# Mutations at the interface between a nanobody and a phosphopantetheine-binding protein

The target is a phosphopantetheine-binding protein from Dactylosporangium, and the sequence used here may represent only one of its domains.

Target sequence: MSAPLSELDTAAKLLREHAGVTGAVALRGPDGRRVLAVVPGLATVPVDLRDHLWETLDPADLPDVLVAVDVLPADAAGLDTEGPGSHTFRAPSTPTEEQLAEIWTETLGRARVGADDNFLDLGGDSMTAALLLDLTNERLETGLTLGDLLSSPSLAAVAETVDRSRPAS

The binder is a nanobody (VHH) of 119 residues.

Starting sequence: EVQLLESGGGLVQPGGSLRLSCAASGRDVGFALMAWFRQAPGKERELVSEILIGGSANYADSVKGRFTISRDNSKNTLYLQMNSLKPEDTAVYYCNAIDIDPREVYEYWGQGTLVTVSS

Computed backbone of the complex, before any changes:
Amino acid sequence: MSAPLSELDTAAKLLREHAGVTGAVALRGPDGRRVLAVVPGLATVPVDLRDHLWETLDPADLPDVLVAVDVLPADAAGLDTEGPGSHTFRAPSTPTEEQLAEIWTETLGRARVGADDNFLDLGGDSMTAALLLDLTNERLETGLTLGDLLSSPSLAAVAETVDRSRPAS
Amino acid sequence: EVQLLESGGGLVQPGGSLRLSCAASGRDVGFALMAWFRQAPGKERELVSEILIGGSANYADSVKGRFTISRDNSKNTLYLQMNSLKPEDTAVYYCNAIDIDPREVYEYWGQGTLVTVSS
Repeated sequence: MSAPLSELDTAAKLLREHAGVTGAVALRGPDGRRVLAVVPGLATVPVDLRDHLWETLDPADLPDVLVAVDVLPADAAGLDTEGPGSHTFRAPSTPTEEQLAEIWTETLGRARVGADDNFLDLGGDSMTAALLLDLTNERLETGLTLGDLLSSPSLAAVAETVDRSRPAS
Repeated sequence: EVQLLESGGGLVQPGGSLRLSCAASGRDVGFALMAWFRQAPGKERELVSEILIGGSANYADSVKGRFTISRDNSKNTLYLQMNSLKPEDTAVYYCNAIDIDPREVYEYWGQGTLVTVSS
């Protein structure tokens, strides 16, 4: 009996070899997206697994989204690919997104931040929030508030808020 | 349990001054943000001023130049110095604080202190 296609997926194989992963399966969403479902171990932070894949794999081998689950699913139909516990591989791409990514990596102590990453999911706390706001407002010459940061689902959403407050012209 | 307790409200004539205090208990680290809000009779609660743990402060346009927010992180206490008070400043003033734990945002409110500016 041949192995399931999910057993041959490069990203799923890499994660099954990771000490902090209990299980991983590659799935195809109804919209054609490549979904990697992973069961992390007790001490494993899912965004660190996303970063491991991003650092290690060629772009063609990356899934569209990594989703942390308690139990490996048979298909992608029930998975929340846009909520908490989901992580994309979309790099910052606008000038504002790139500037914010530099500030976020600096303040949060991470090597990389994706465009869809959420401040709290990356381990943001009271001290890093205050520092991040001060640096953003100083370097980008804007008036981002704590409310703006906390209400934004992602770095990209923060960038949109900043762009609205200081048009490029 | 975090508790915020305001003090310093009272009756004052137009042009006078008051200093509000908000003492926080039940917390051993500083809040990301502390703020003063106010609510006049028949109106919605509005932000007066806010201050980040690092000292950066913002003010509502109606109070700029007259009010000064400050915080003493060693005493976990928030202050509002209110000068050149006007009848329009009459409201209940509320202390607000926001804390961010890596996965959660917590928001706290005091009970309020009444400020009346009247002849």

The site is largely helical. It combines the target's hydrophobic Leu120, Met127, Ala129, Ala130, Leu131, Leu133, Leu146 and Leu150 with polar Ser126 and acidic Asp134, while Gly124 and Asp125 lie in an adjoining loop. Residues are numbered sequentially along each chain, without an antibody numbering scheme.

All structures and outcomes described here are computed predictions, and none is a laboratory measurement. Each trial mutates the best design so far, called the reference, and is compared with it. The first reference is the starting sequence.

## Ala32 to Ser, Leu52 to Asp and Ile98 to Leu

This trial changes a residue in each of the binder's complementarity-determining regions (CDRs). Ala32 in CDR1 rests against the target's Ser126, Leu52 in CDR2 against its Leu133, and Ile98 in CDR3 against its Leu146. Applied to the reference, the mutations are predicted to disfavor binding strongly, and they are discarded.

The variant cannot be placed on the target with confidence. An aspartate beside a hydrophobic leucine, and near the target's acidic Asp134, is a plausible cause, but the three effects cannot be separated.

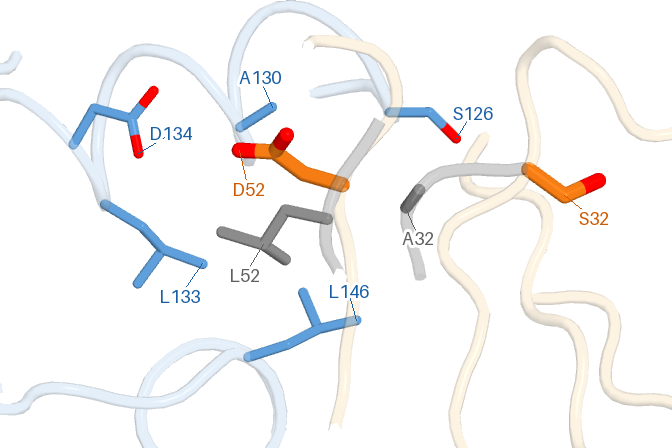
Leu52 to Asp and Ala32 to Ser are shown near the target's Ser126, Leu133, Asp134 and Leu146, with old side chains gray, new ones orange and target residues blue. Only one of the repeated predictions is pictured each time, with dashes for its possible hydrogen bonds; some don't hold up in repeat predictions, and the text doesn't count them.

## Glu50 to Leu and Ile100 to Leu

Glu50 in CDR2 only grazes the target's Thr145. Ile100 in CDR3 lies against the target's Asp125, Ser126 and Leu150, and its backbone forms hydrogen bonds with Ser126. What the pair does, in essence, is reduce predicted binding sharply, so the reference stands.

No reliable arrangement of the complex emerges. Moving the side-chain branch at position 100 may disturb the backbone pairing, although the loss of charge at position 50 could also be responsible.

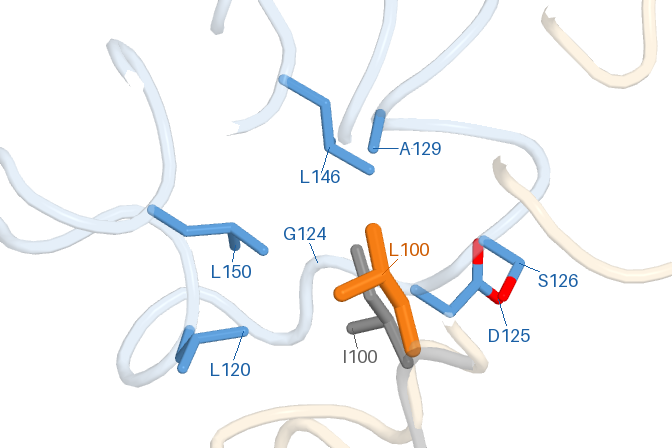
Ile100 to Leu is superimposed on the reference pose, among the target's Leu120, Asp125, Ser126, Leu146 and Leu150.

## Leu52 to Val

Here the only mutation is at Leu52, the CDR2 residue that meets the target's Leu133. The modelled interaction between the target and the valine variant suffers greatly, and leucine is retained.

The binder no longer has a well-defined position. Valine is hydrophobic but shorter, and branches closer to the backbone, which suggests that this contact needs the reach and shape of leucine as well as its nonpolar character.

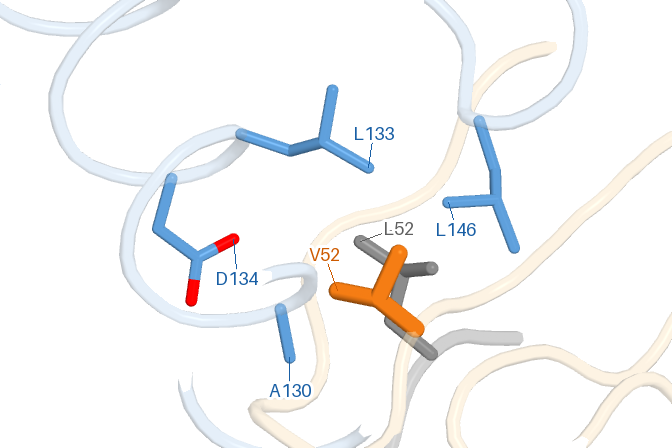
Leu52 to Val is shown beside the target's Ala130, Leu133, Asp134 and Leu146.

## Ser56 to Gly

Ser56 in CDR2 forms a hydrogen bond with the target's Asp134. Its mutation to glycine is expected to weaken the complex considerably and is not adopted.

Gly56 makes no lasting contact with the target. The likely cost is the loss of a hydroxyl well suited to a carboxylate partner, perhaps compounded by a more flexible loop.

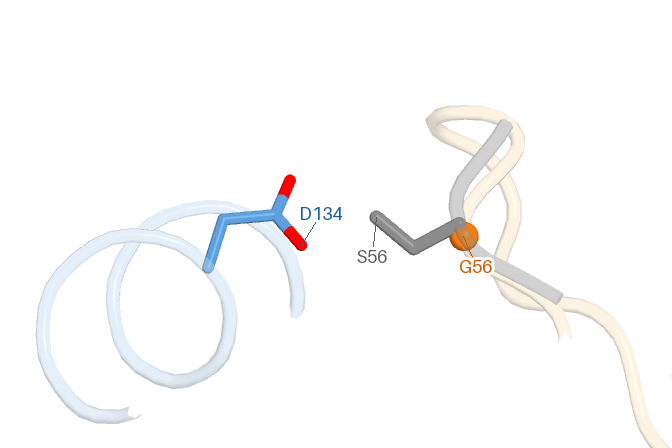
Ser56 to Gly is shown opposite the target's Asp134.

## Ile100 to Phe

This trial places an aromatic ring where the binder's Ile100 meets the target's Asp125, Ser126 and Leu150. Applied to the reference, the mutation heavily disfavors predicted binding, and isoleucine stays.

The prediction settles on no dependable binding mode. The ring may be too bulky to fit while the backbone remains within hydrogen-bonding distance of Ser126.

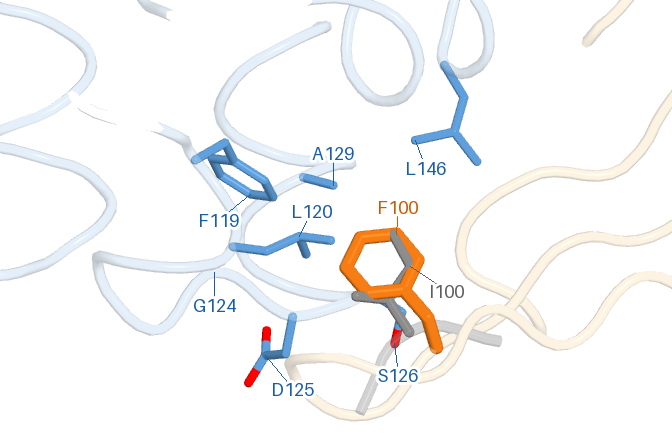
Ile100 to Phe is shown among the target's Phe119, Leu120, Asp125, Ser126, Ala129 and Leu146.

## Leu52 to Asn and Ser56 to Gly

Both mutations fall in CDR2, where Leu52 contacts the target's Leu133 and Ser56 bonds to its Asp134. Their joint effect is a large reduction in computed binding, and neither is kept.

The variant's placement is uncertain. Asparagine is probably a poor partner for Leu133, but Gly56 is already damaging alone, so the trial says little about position 52 itself.

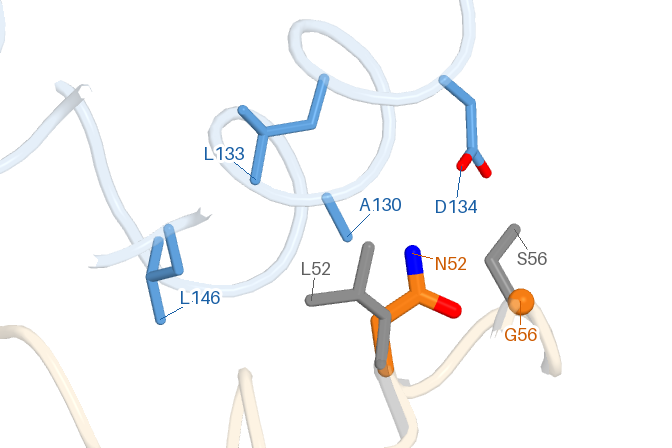
Leu52 to Asn and Ser56 to Gly are superimposed on the reference pose, near the target's Ala130, Leu133, Asp134 and Leu146.

## Phe31 to Ile

Phe31 in CDR1 makes only marginal contact with the target's Ser126. The predicted interaction between the target and the isoleucine variant is essentially unaffected, and the reference remains in place.

Ile31 brushes Ser126 just as lightly. The aromatic ring therefore appears to contribute little to the interface.

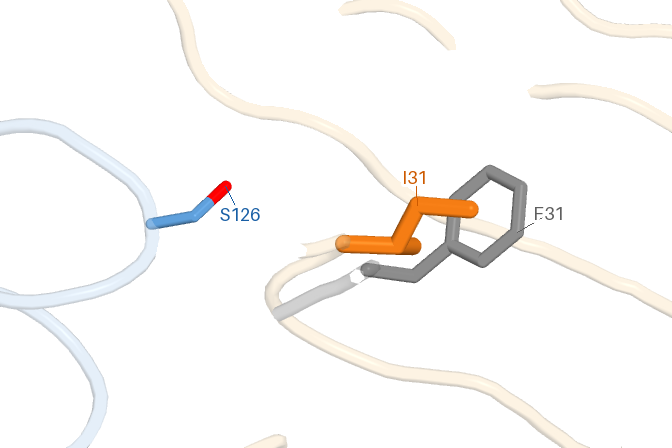
Phe31 to Ile is shown with the target's Ser126.

## Gly30 to Ile

The neighboring Gly30 in CDR1 also lies at the fringe of the target's Ser126. Its mutation to isoleucine is expected to strengthen the complex, and the variant becomes the reference.

Ile30 itself still makes scant contact, but Ile53 in CDR2 now also reaches Ser126. The benefit may be indirect: a branched residue restricts the backbone far more than glycine does and could help to position the nearby loops.

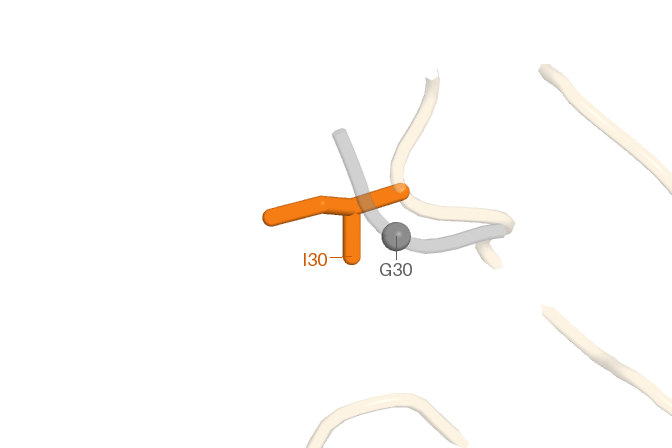
Gly30 to Ile is shown with no target residue close enough to be drawn.

## Ile53 to Leu

In the reference, Ile53 in CDR2 lies against the target's Ser126, Met127 and Ala130. Its mutation to leucine is predicted to be roughly neutral for binding and is not carried forward.

Leu53 retains only the Met127 contact. Meanwhile, the binder's Ile30 gains contact with Met127 and a backbone hydrogen bond to Ser126, so the losses and gains may cancel.

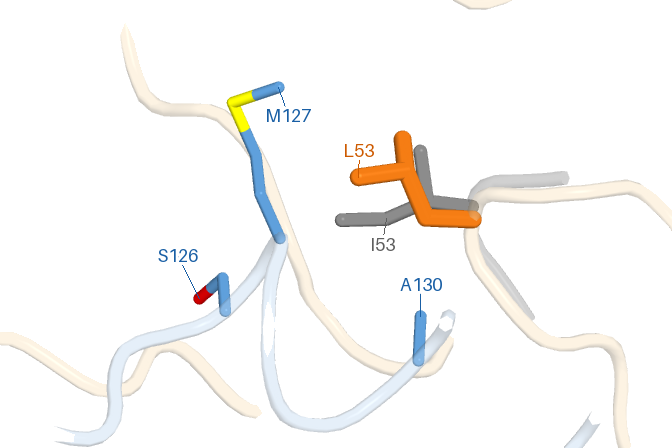
Ile53 to Leu is shown against the target's Ser126, Met127 and Ala130.

## Ile98 to Asn and Asp99 to Gln

In CDR3, Ile98 contacts the target's Leu146, and Asp99 forms a hydrogen bond with its Ser126. What these mutations do is reduce modelled binding severely, leaving the reference unchanged.

No convincing complex is obtained. A polar amide facing Leu146 probably sacrifices hydrophobic packing, though the longer side chain at position 99 may contribute as well.

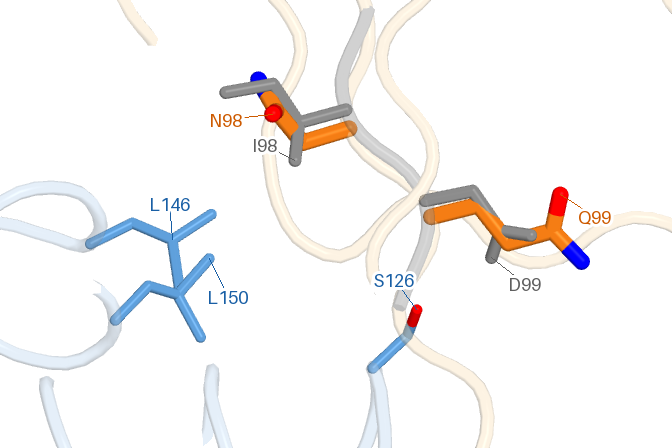
Ile98 to Asn and Asp99 to Gln are shown near the target's Ser126, Leu146 and Leu150.

## Asp99 to Asn and Ile100 to Thr

Asp99 and the backbone of Ile100 both bond to the target's Ser126, while Ile100 also lies against its Asp125 and Leu150. The computed interaction with this variant suffers badly, and both mutations are dropped.

The binder's orientation becomes unreliable. Threonine keeps the branching of isoleucine but is smaller and polar, so it may pack poorly against Leu150. The effect of Asn99 is not isolated.

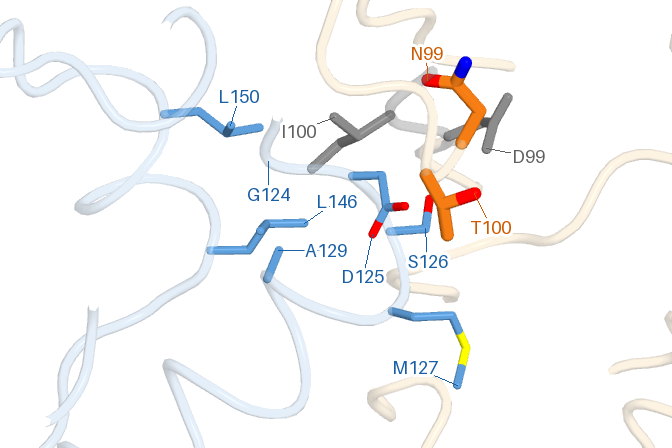
Ile100 to Thr and Asp99 to Asn are superimposed on the reference pose, near the target's Asp125, Ser126, Met127 and Leu150.

## Asp99 to Thr and Ile100 to Leu

The same CDR3 pair, which holds the target's Asp125, Ser126 and Leu150, now receives threonine and leucine. These mutations are expected to weaken the complex greatly and are set aside.

Again the binder finds no well-supported position. Both variants containing Leu100 fare poorly, which points toward a requirement for the shape of isoleucine, although each carries another mutation.

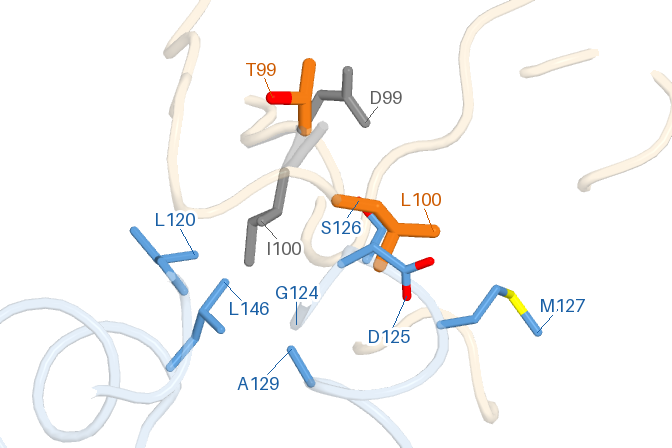
Ile100 to Leu and Asp99 to Thr are superimposed on the reference pose, near the target's Leu120, Asp125, Ser126 and Leu146.

## Ile53 to Leu, Gly54 to Leu and Asp99 to Ser

In CDR2, Ile53 contacts the target's Ser126, Met127 and Ala130, whereas Gly54 has no persistent partner. Asp99 in CDR3 bonds to Ser126. Applied to the reference, the three mutations favor predicted binding, and all enter the new reference.

Leu53 lies against Met127 and Ala130, and Leu54 reaches the target's Leu131. Ser99 gives up the hydrogen bond and only skims Ser126, while the binder's Ile30 now rests on that serine and bonds to it through the backbone. Broader hydrophobic coverage by Leu54 is a plausible explanation, since Leu53 alone is neutral, but no variant isolates it. The Asp99 hydrogen bond appears dispensable in this setting.

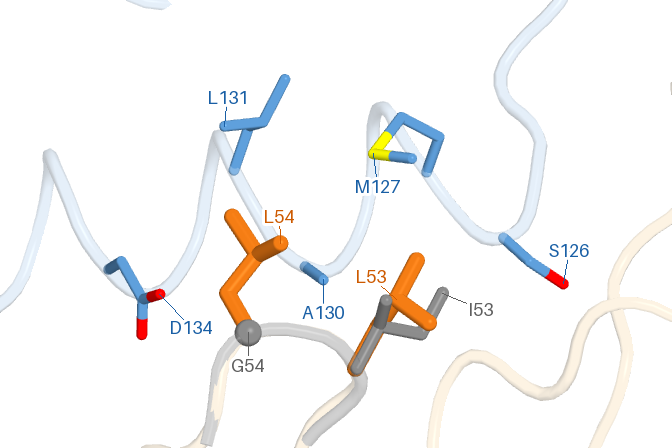
Ile53 to Leu and Gly54 to Leu are shown along the target's Ser126, Met127, Ala130, Leu131 and Asp134.

## Pro102 to Gly and Arg103 to Gly

Further along CDR3, Pro102 sits against the target's Gly123 and Asp125, and Arg103 lightly touches its Val45 and Leu120. What the two glycines do is boost predicted binding, and the variant becomes the reference.

Gly102 has no stable contact, and Gly103 only grazes Leu120, so the contacts do not explain the gain. A smaller, more flexible turn might let the rest of CDR3 settle more comfortably, but neither mutation is tested alone.

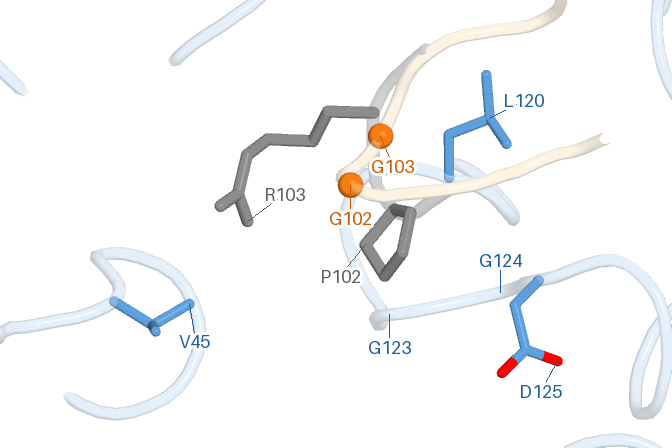
Pro102 to Gly and Arg103 to Gly are shown near the target's Val45, Leu120, Gly123, Gly124 and Asp125.

## Leu33 to Arg and Ile98 to Leu

Leu33 in CDR1 and Ile98 in CDR3 both bear on the target's Leu146. The modelled interaction between the target and this variant suffers substantially, and the reference is retained.

Both new residues still contact Leu146, so contact alone is evidently insufficient. Placing a charged arginine against a hydrophobic surface is probably costly, although Leu98 may also fit less well.

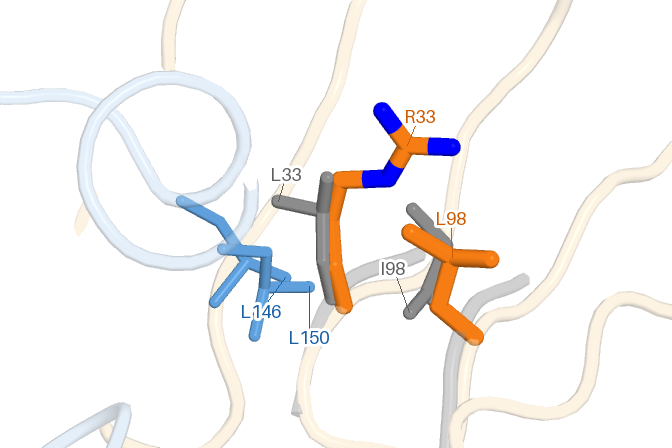
Ile98 to Leu and Leu33 to Arg are shown beside the target's Leu146 and Leu150.

## The final design and the requirements of the site

The best design overall carries Gly30 to Ile, Ile53 to Leu, Gly54 to Leu, Asp99 to Ser, Pro102 to Gly and Arg103 to Gly. Its predicted binding is far better than that of the starting design, and its interface is modelled with confidence.

Final sequence: EVQLLESGGGLVQPGGSLRLSCAASGRDVIFALMAWFRQAPGKERELVSEILLLGSANYADSVKGRFTISRDNSKNTLYLQMNSLKPEDTAVYYCNAISIDGGEVYEYWGQGTLVTVSS

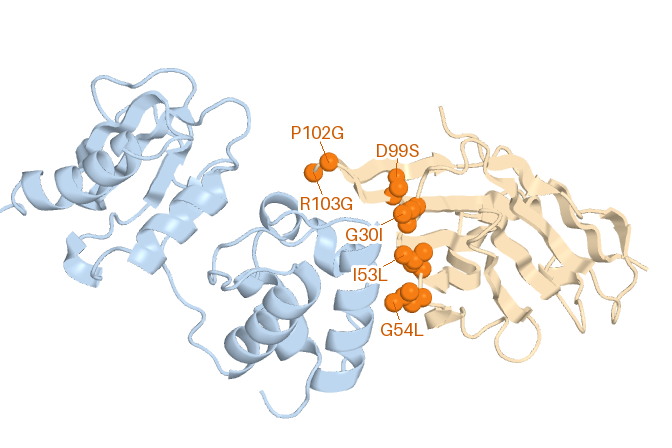
The whole final complex is shown with the target pale blue, the binder pale orange and the side chains that differ from the start as orange spheres.

The predictions favor aliphatic side chains over the target's hydrophobic surface. The binder's Leu33 and Ile98 cover Leu146, Leu52 meets Leu133, Leu53 meets Met127, and Leu54 extends to Leu131. Its Ile100 and Val105 share the target's Leu150, with Val105 also reaching Leu120.

The favored polar contacts center on the target's Ser126, which bonds to the backbone of the binder's Ile30, Ala32 and Ile100, and on its Asp134, which pairs with the binder's Ser56. There is more latitude at binder positions 31 and 53, and the best design has small residues at 99, 102 and 103.

The predictions argue against shortening Leu52, removing the Ser56 side chain or placing an aromatic ring at position 100. Less certainly, because the evidence comes from combined mutations, they also argue against leucine at positions 98 and 100, and against polar or charged residues at positions 33, 52, 98 and 100.